Substitutions in a nanobody designed against ribosomal protein uL23

The target was uL23, a protein of the large ribosomal subunit, from the Patescibacteria group; the sequence used may represent one domain of it.

Target sequence: MNSVLKKPILTEKTMQLASRGVFTFEVDAQADKRRIAGSVAGMYKVSVREVRTVIMHGKSRRTGKRRSVIRKPDWKKAFVRLADGQTIDAFQIGQADEKK

Starting nanobody (VHH): EVQLVESGGGTVQPGGSLRLSCEVSGTTVEFHNMGWDRQAPGKQRELVATILIWGSTTYADSVKGRFAISRDKDKNTVYLEMNNLKPEDTAVYYCDVRRGGSSAGGSEKSWGQGTQVTVSS

This is the structural model for those sequences.
Amino acid sequence: MNSVLKKPILTEKTMQLASRGVFTFEVDAQADKRRIAGSVAGMYKVSVREVRTVIMHGKSRRTGKRRSVIRKPDWKKAFVRLADGQTIDAFQIGQADEKK
Amino acid sequence: EVQLVESGGGTVQPGGSLRLSCEVSGTTVEFHNMGWDRQAPGKQRELVATILIWGSTTYADSVKGRFAISRDKDKNTVYLEMNNLKPEDTAVYYCDVRRGGSSAGGSEKSWGQGTQVTVSS
């Protein structure tokens, strides 16, 4: 079975978005917004208000070879907005407290 | 449905080591905070170790420095390495996964059937 959600995108910028109720994922390039919303709602037991997607195009480097142009595959990024007052606990920004 | 299967328990002498495994199906370990709990006879279940989706780990004071939690996304498995085991570590150990959101929805926590660890001389 193809998974709609491929991985969470965890960066400083996406953590800032998460504090505002927007959670960022790499998703199946063929997934539409309804499937993405359903998968997030099912995985985390939340209500999804809006999904925005963008196709990320791989940058390629042209070689000198006629037959060989290496281009990274396109991938889809999803920004998933939850209903007001909801969050995904796994994405909550806490202090990393590994000092002990 | 999420299923968690613990294994790797057994009987060891004090000072020994064990590595517990938790195979996860129905979800992907990278999407959730994962952990290990234990319950000794006649005691309440207690949280032993947690690994967050960010990779950060936390431990109960009683096991800090002796236990290490980790995960392997390729095998969809969570591990607990237990070193310098003591008789008070004797318990059934449960793997857990936390699903759900906070505030209005709350978190759901699922765990498996457990694996027995016995530390005896």
């Amino acid at each position: 079975m193809n998974s709609v959600l491929k991985k969470p995108i965890l960066t400083e910028k996406t953590m800032q978005l998460a504090s505002r109720g927007v959670f960022t994922f790499e998703v199946d390039a063929q997934a539409d917004k309804r499937r993405i919303a359903g998968s997030v709602a099912g995985m985390y037991k939340v209500s999804v208000r809006e999904v925005r997607t963008v196709i990320m195009h791989g940058k390629s480097r042209r070689t000198g070879k006629r037959r060989s142009v290496i281009r990274k595959p396109d991938w889809k990024k999803a920004f998933v907005r939850l209903a007001d007052g909801q969050t995904i606990d796994a994405f909550q920004i806490g202090q990393a407290d590994e000092k002990k | 449905e999420v299923q968690l299967v613990e294994s790797g328990g057994g009987t060891v002498q004090p000072g020994g080591s064990l590595r517990l495994s938790c195979e996860v199906s129905g979800t992907t370990v990278e999407f959730h905070n994962m952990g290990w709990d234990r319950q000794a006879p006649g005691k309440q279940r207690e949280l032993v170790a947690t690994i967050l989706i960010w990779g950060s780990t936390t431990y109960a004071d009683s096991v800090k420095g002796r236990f290490a939690i980790s995960r392997d996304k390729d095998k969809n498995t969570v591990y607990l390495e237990m070193n310098n085991l003591k008789p008070e570590d004797t318990a059934v150990y449960y793997c857990d996964v936390r699903r759900g959101g906070s505030s209005a929805g709350g978190s759901e926590k699922s765990w498996g059937q457990g694996t027995q660890v016995t530390v005896s001389s």

The site on the target comprised a stretch from Leu5 to Leu10, a helix end and adjoining loop around Met43, Tyr44 and Lys45, and a loop around Asp89 and Ala90. All three CDRs of the binder initially contacted it. Residues were numbered sequentially along each chain, without an antibody numbering scheme, and every substitution was in the binder. All structures and effects on binding were inferred from computed predictions, and none was measured.

Trial 1. p.Ile53Met + p.Arg99Asp + p.Ser107Ala was expected to lower affinity relative to the starting design, the first lead. Ile53 in CDR2 had rested against target Leu10, Ala90 and Phe91, while in CDR3 Arg99 had hydrogen-bonded to the target Gly42 backbone and Ser107 to target Asp89. The variant could not be placed reliably, and the loss could not be assigned to one substitution.

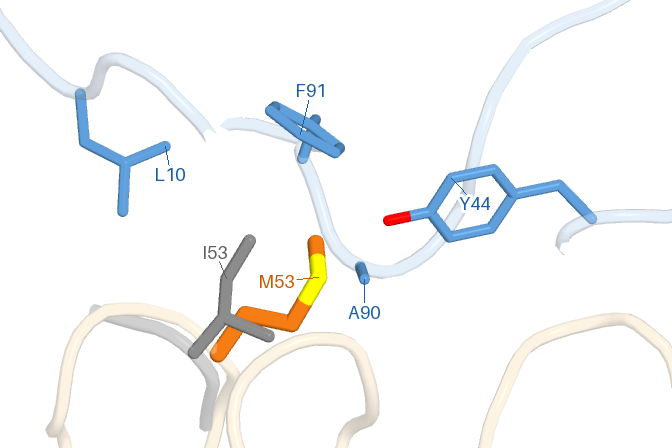
p.Ile53Met overlaid on the earlier pose near target Leu10, Ala90 and Phe91, with the old side chain gray, the new one orange and target residues blue. The close-ups each come from a single predicted structure, whose polar contacts are dashed; only those that persist from model to model count as bonds in the text.

Trial 2. When p.Ser107Thr was applied, predicted binding stayed about flat. Threonine retained the hydroxyl and its hydrogen bond to target Asp89, adding packing and a backbone hydrogen bond with the same residue. Binder Arg99, however, lost its bond to target Gly42, which may have offset these gains. The current lead was kept.

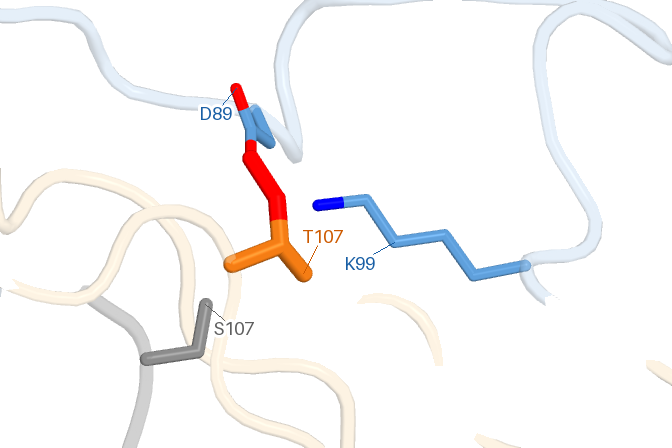
p.Ser107Thr with target Asp89 and Lys99.

Trial 3. The mutant p.Asn33Gly showed diminished predicted binding and was set aside. Asn33 in CDR1 had lain against target Ala90, and without it no dependable pose emerged. Glycine removes the side chain and loosens the backbone, and either effect could have unsettled the loop.

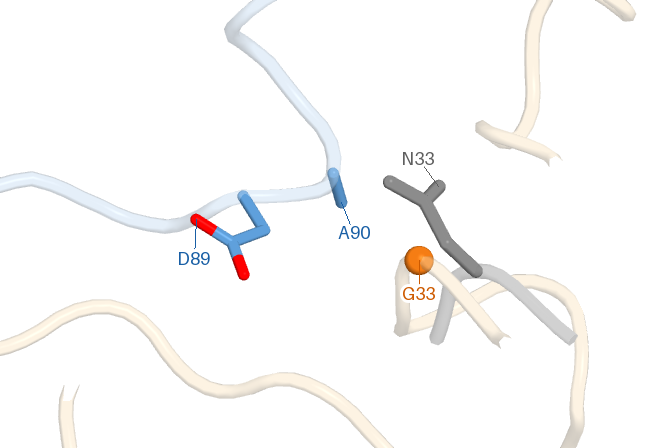
p.Asn33Gly with target Asp89 and Ala90.

Trial 4. p.Trp54Phe + p.Thr58Asn, both in CDR2, was expected to leave affinity roughly intact. Trp54 had covered target Leu10, Met15 and Phe91, whereas the smaller phenylalanine met Leu10 and Ile93; position 58 lost a marginal contact with target Asp97. The pose shifted, bringing binder Asn33 and Arg98 to target Asp89 but separating binder Ile53 from Phe91 and Ser103 from Gly85. Neither substitution was retained.

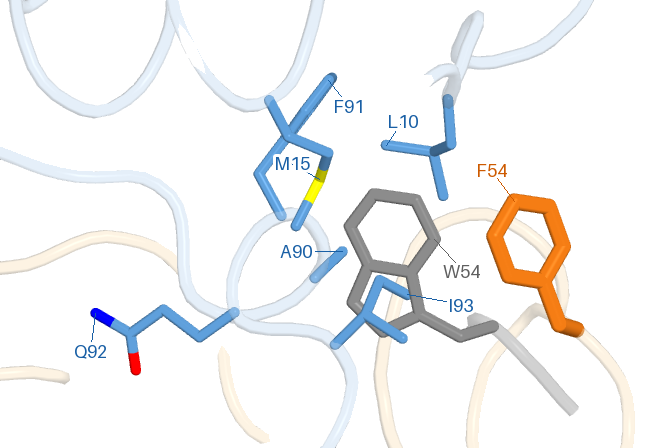
p.Trp54Phe with target Leu10, Met15, Phe91 and Ile93.

Trial 5. With p.Ile53Val + p.Arg99Val, predicted binding stayed level, and the current lead remained. The shorter Val53 kept target Leu10 and Ala90 but not Phe91. Val99 merely grazed target Met43, giving up the arginine's bond to Gly42 but also removing a positive charge near target Lys45. The pose shifted, and binder Asn33 exchanged packing at target Ala90 for a bond to the Asp89 backbone. Neither original side chain appeared indispensable.

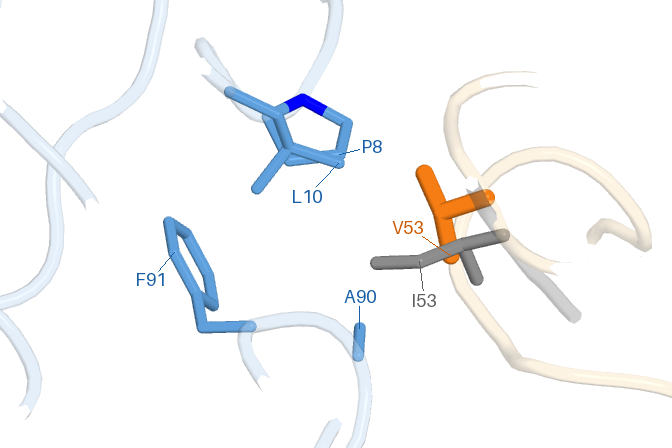
p.Ile53Val with target Pro8, Leu10, Ala90 and Phe91.

Trial 6. The mutant p.Phe31Glu + p.Ile53Phe + p.Gly101Phe had diminished predicted binding and was rejected. Phe31 in CDR1 had nestled among target Leu5, Lys7, Pro8, Phe25, Met43 and Tyr44, its backbone bonded to Tyr44. A carboxylate would probably suit this largely nonpolar pocket poorly. The new rings at 53 and at 101, where glycine had skimmed the target, could also have caused crowding. No reliable pose was available to distinguish these explanations.

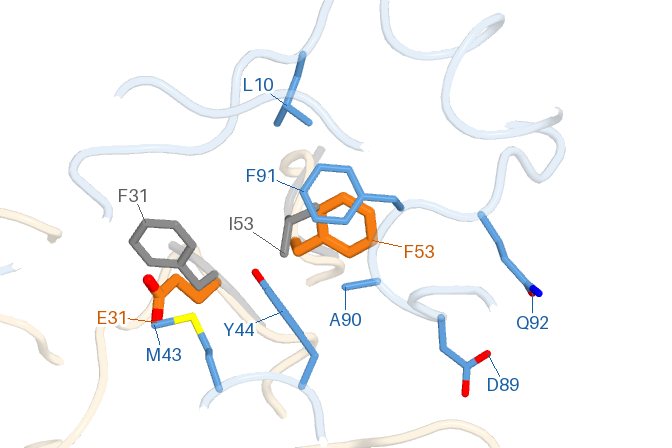
p.Phe31Glu + p.Ile53Phe overlaid on the earlier pose near target Leu10, Met43, Tyr44 and Phe91.

Trial 7. p.Phe31Ala + p.Glu108Tyr was expected to lower affinity and was not kept. The placement of the binder became uncertain. Alanine would leave most of the Phe31 pocket empty, whereas Glu108 in CDR3 had only brushed target Lys45. Loss of the ring was therefore the likelier cause, although it was not tested alone.

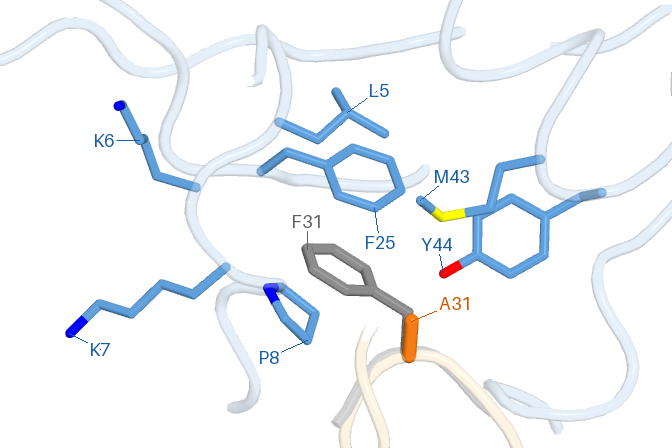
p.Phe31Ala overlaid on the earlier pose near target Leu5, Pro8, Met43 and Tyr44.

Trial 8. When p.Phe31Asn + p.Trp54Tyr + p.Ser102Gly was applied, predicted binding went down. No well-defined complex was obtained. Position 54, beside target Leu10, stayed aromatic, and Ser102 in CDR3 had made only slight contact with target Thr87. Suspicion again fell on position 31, where a small polar amide could hardly reproduce the ring's packing. The current lead stood.

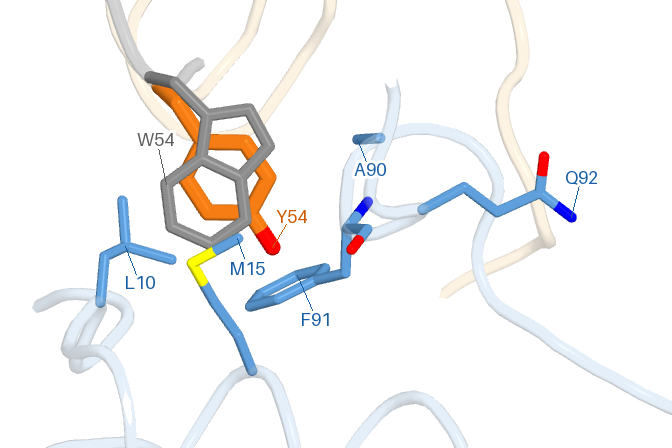
p.Trp54Tyr overlaid on the earlier pose near target Leu10, Met15 and Phe91.

Trial 9. The mutant p.Trp54Phe largely preserved predicted binding. As in trial 4, the ring met target Leu10 and Ile93 in place of Leu10, Met15 and Phe91. Binder Ile53 reached target Pro8, while binder Ser103 lost its bond to the target Gly85 backbone. The full bulk of tryptophan thus seemed unnecessary, but the substitution was not adopted.

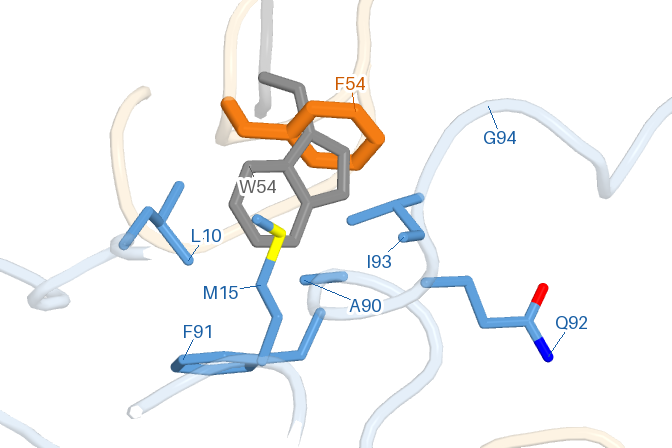
p.Trp54Phe with target Leu10, Met15, Phe91 and Ile93.

Trial 10. p.Thr58Asn + p.Ser102Ala + p.Ala104Leu was expected to leave affinity about unchanged. Neither Asn58 nor Leu104 made a persistent contact. Ala102 formed a backbone hydrogen bond to target Asp89, where serine had only skirted Thr87. Binder Trp54 also reached target Gln92, and binder Glu108 formed a salt bridge with target Lys45. These additions yielded no clear predicted benefit, and the current lead was kept.

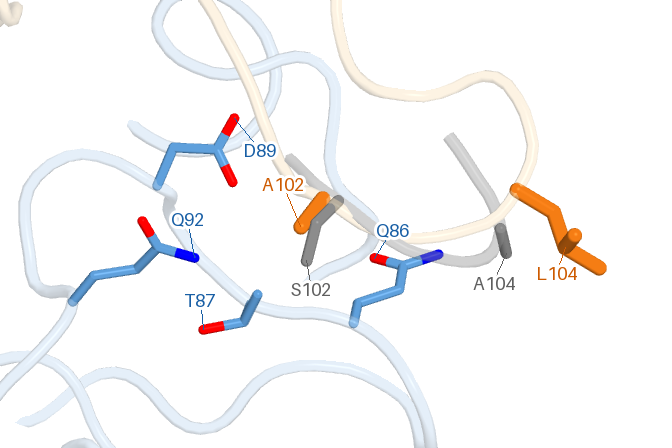
p.Ser102Ala + p.Ala104Leu with target Gln86, Thr87, Asp89 and Gln92.

Trial 11. With p.Phe31Glu + p.Trp54Val + p.Thr57Arg, predicted binding fell, and the variant was discarded. It had no trustworthy pose. Thr57 in CDR2 had made no lasting contact, and valine reduced the bulk beside target Leu10. The effects were not separable, but the result matched the other variants that replaced the Phe31 ring beside target Met43 and Tyr44.

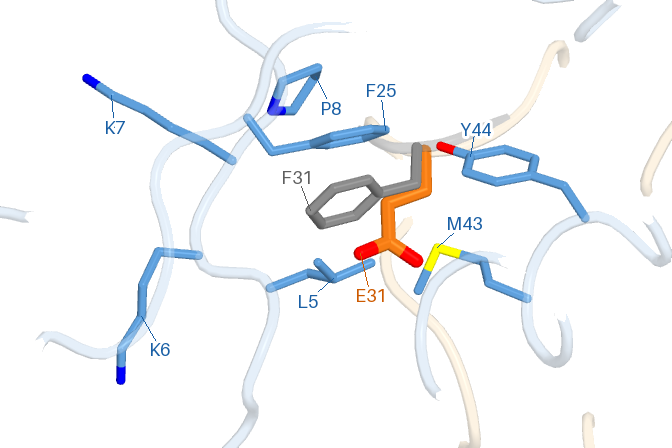
p.Phe31Glu overlaid on the earlier pose near target Leu5, Pro8, Met43 and Tyr44.

Trial 12. The mutant p.His32Met showed diminished predicted binding and was not retained. His32 in CDR1 had leaned on target Met43 and Tyr44, and the methionine variant could not be positioned with confidence. This suggested that the surface suited a flat, rigid ring better than a flexible chain.

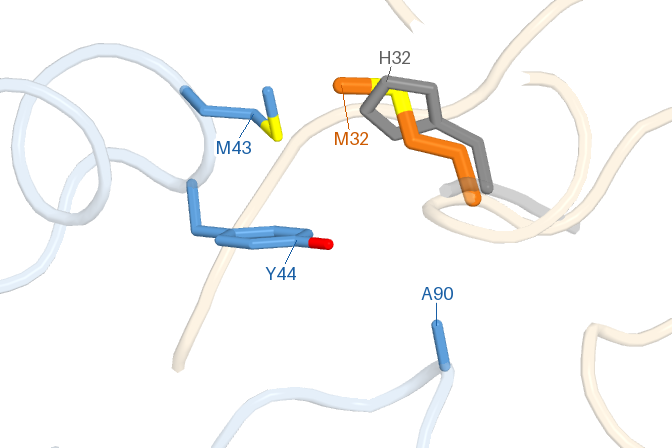
p.His32Met with target Met43, Tyr44 and Ala90.

Trial 13. p.Asn33Met + p.Thr57Ile + p.Ser102Thr was expected to lower affinity, leaving the current lead in place. No reliable complex was predicted. Of the original residues, only Asn33 had made a substantial contact, with target Ala90. Taken with trial 3, this hinted that a compact polar side chain mattered there, although the other substitutions could have contributed.

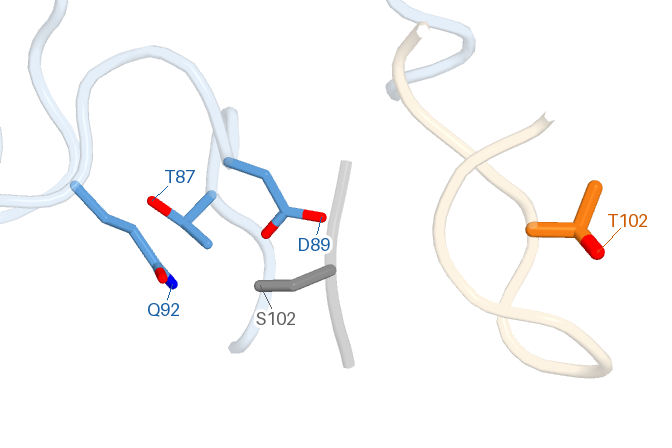
p.Ser102Thr overlaid on the earlier pose near target Thr87, Asp89 and Gln92.

Trial 14. When p.Arg98Phe + p.Ser102Thr was applied, predicted binding went up. Arg98 in CDR3 had lacked a stable contact, whereas Phe98 lay against target Asp89; Thr102 only grazed target Gly85 and Thr87. Binder Asn33 now hydrogen-bonded to the side chain and backbone of Asp89, and binder Arg99 paired with its backbone. This closer engagement plausibly outweighed the packing lost between Asn33 and target Ala90 and between binder Ile53 and target Phe91. Neither substitution was isolated, and both entered the current lead.

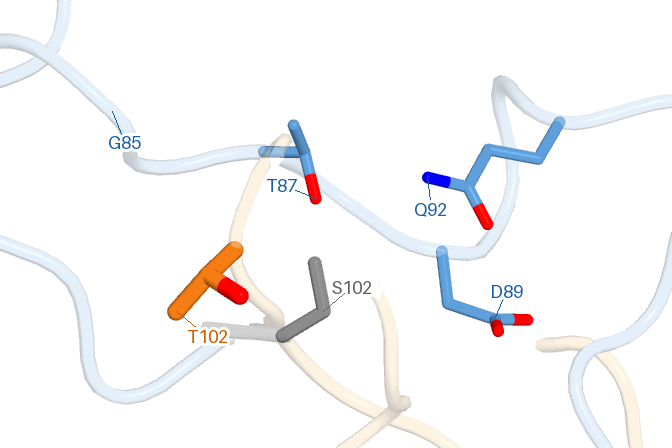
p.Ser102Thr with target Gly85, Thr87, Asp89 and Gln92.

Trial 15. The mutant p.His32Trp + p.Arg99Ile + p.Gly101Lys showed greatly enhanced predicted binding and became the current lead. Trp32 presented a broader ring to target Met43 and Tyr44. Ile99 gave up the arginine's bonds to the target Gly42 and Met43 backbones but kept its packing against Tyr44 and Lys45 and its backbone pairing with Asp89, without the like charge beside Lys45. Lys101 preserved the glycine's backbone pairing with target Thr87 and added further bonding there, along with packing against Gln86 and Thr87.

Elsewhere, binder Leu52 reached target Ile93, Thr102 met target Lys45, and Ser103 moved its backbone pairing from target Gly85 to Lys45. Bonds from binder Gly100 to target Tyr44 and from Ser107 to Asp89 were lost. Better packing and relief of charge repulsion were plausible causes of the gain, which could be credited only to the combination.

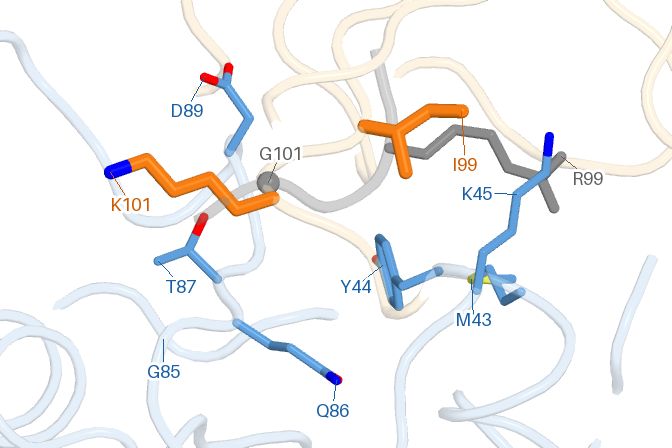
p.Arg99Ile + p.Gly101Lys with target Tyr44, Lys45, Gln86, Thr87 and Asp89.

Trial 16. p.Thr27Trp + p.Ile99Phe was expected to lower affinity sharply and was rejected. Thr27 in CDR1 had lightly touched target Met1 and Met43, while Ile99 had fitted against Tyr44 and Lys45 and paired with the Asp89 backbone. The variant had no dependable pose. A rigid ring at 99 might have disrupted that pairing, but crowding by Trp27 was also possible.

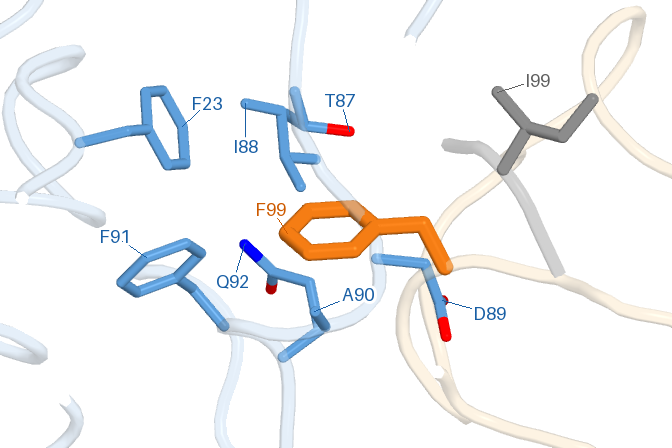
p.Ile99Phe overlaid on the earlier pose near target Thr87, Ile88, Asp89 and Ala90.

Trial 17. With p.Trp54Val alone, predicted binding rose, and the substitution was carried forward. In the current lead, Trp54 had packed only against target Ile93; valine instead met Leu10. A compact hydrophobic residue apparently fitted this patch better in the revised interface. The result also made valine a less likely cause of the decline in trial 11, although the background differed.

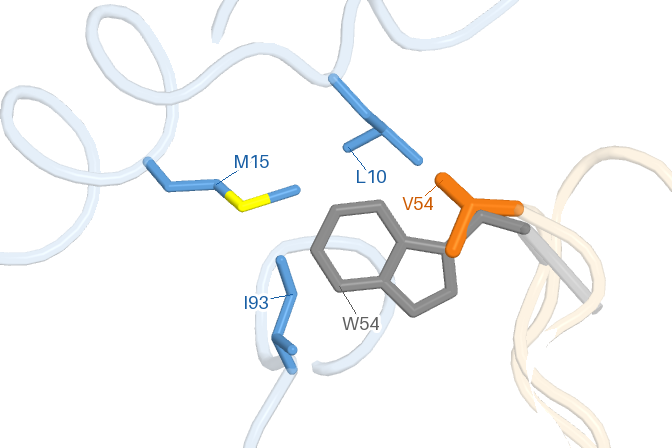
p.Trp54Val with target Leu10, Met15 and Ile93.

Trial 18. The mutant p.Lys101Tyr + p.Ser103Asn + p.Ser107Tyr had greatly diminished predicted binding and was not kept. Tyr101 retained the hydrogen bonds to target Thr87 and the contact with Gln86, but no longer packed against Thr87. Asn103 kept the backbone pairing with target Lys45 and exchanged the serine's additional bond there for contacts with Val46, Ser47 and Gln86. Tyr107 engaged target Asp89, where serine had made no stable contact. These contacts did not readily explain so large a decline.

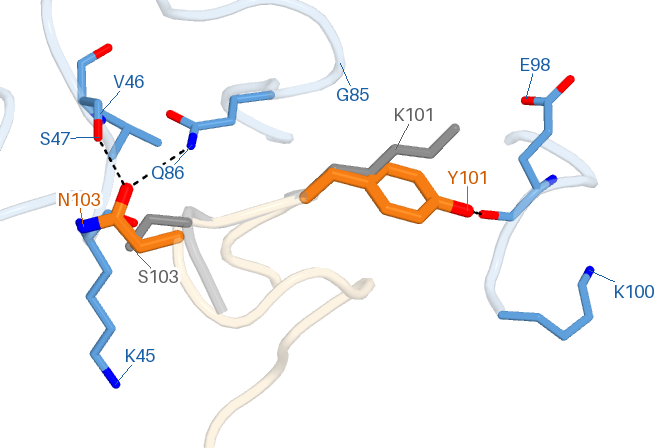
p.Lys101Tyr + p.Ser103Asn with target Lys45, Val46, Ser47 and Gln86.

Trial 19. p.Ser103Gly was expected to lower affinity markedly and was discarded. Ser103 had bonded to the target Lys45 backbone through both its main chain and its hydroxyl, and the glycine variant could not be placed reliably. Loss of the hydroxyl, perhaps with added flexibility in CDR3, probably released this anchor. The asparagine in trial 18 had lacked the same side-chain bond.

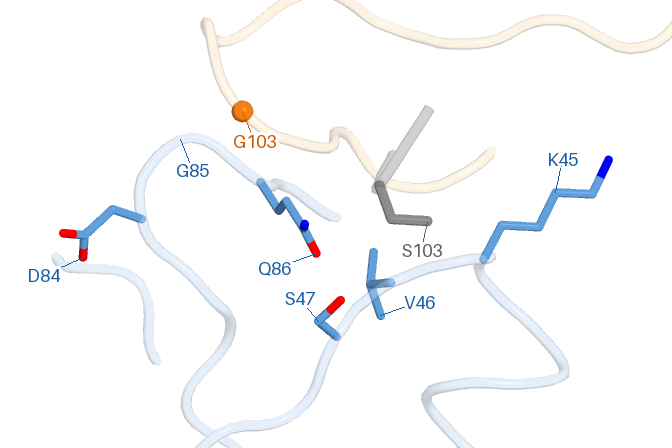
p.Ser103Gly overlaid on the earlier pose near target Lys45, Val46, Ser47 and Gly85.

The best design overall was that of trial 17, carrying p.His32Trp + p.Trp54Val + p.Arg98Phe + p.Arg99Ile + p.Gly101Lys + p.Ser102Thr. Its interface was modelled with confidence, and it was predicted to bind far better than the starting nanobody.

Final sequence: EVQLVESGGGTVQPGGSLRLSCEVSGTTVEFWNMGWDRQAPGKQRELVATILIVGSTTYADSVKGRFAISRDKDKNTVYLEMNNLKPEDTAVYYCDVFIGKTSAGGSEKSWGQGTQVTVSS

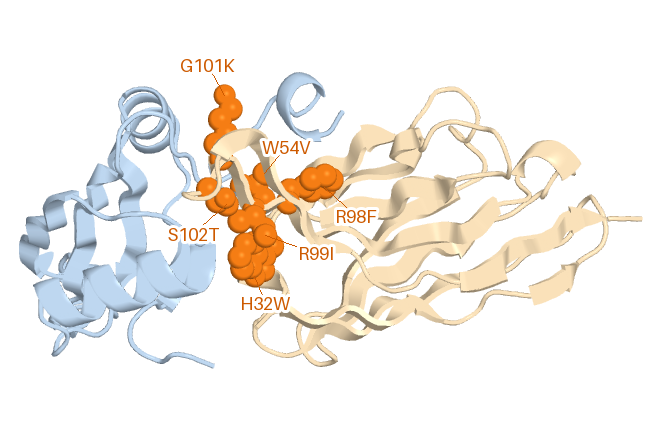
The final complex, with the target pale blue, the binder pale orange and side chains that differ from the start as orange spheres.

Against this target, the predictions favored aromatic rings at binder positions 31 and 32, with phenylalanine among target Leu5, Lys6, Lys7, Pro8 and Met43, and tryptophan against Met43 and Tyr44. They favored a compact polar asparagine at 33, bonded to target Asp89 and Gln92. In CDR2, aliphatic Leu52, Ile53 and Val54 suited the nonpolar patch formed by target Leu10, Ala90 and Ile93.

In CDR3, the favored arrangement paired the backbones of binder positions 99, 101 and 103 with target Asp89, Thr87 and Lys45, respectively. It placed phenylalanine at 98 against Asp89, an uncharged branched residue at 99 beside Tyr44 and Lys45, a long lysine at 101 along Gln86 and Thr87, and a small hydroxyl side chain at 103. Binder Thr102 and Glu108 added packing and a salt bridge at target Lys45. Several of these preferences rested on combined substitutions.

The predictions most directly disfavored methionine at binder position 32 and glycine at 33 or 103. With less certain attribution, they also disfavored small or polar replacements for Phe31 and added aromatic bulk at 27, 53, 99, 101 or 107. Extra contacts alone did not ensure better predicted binding.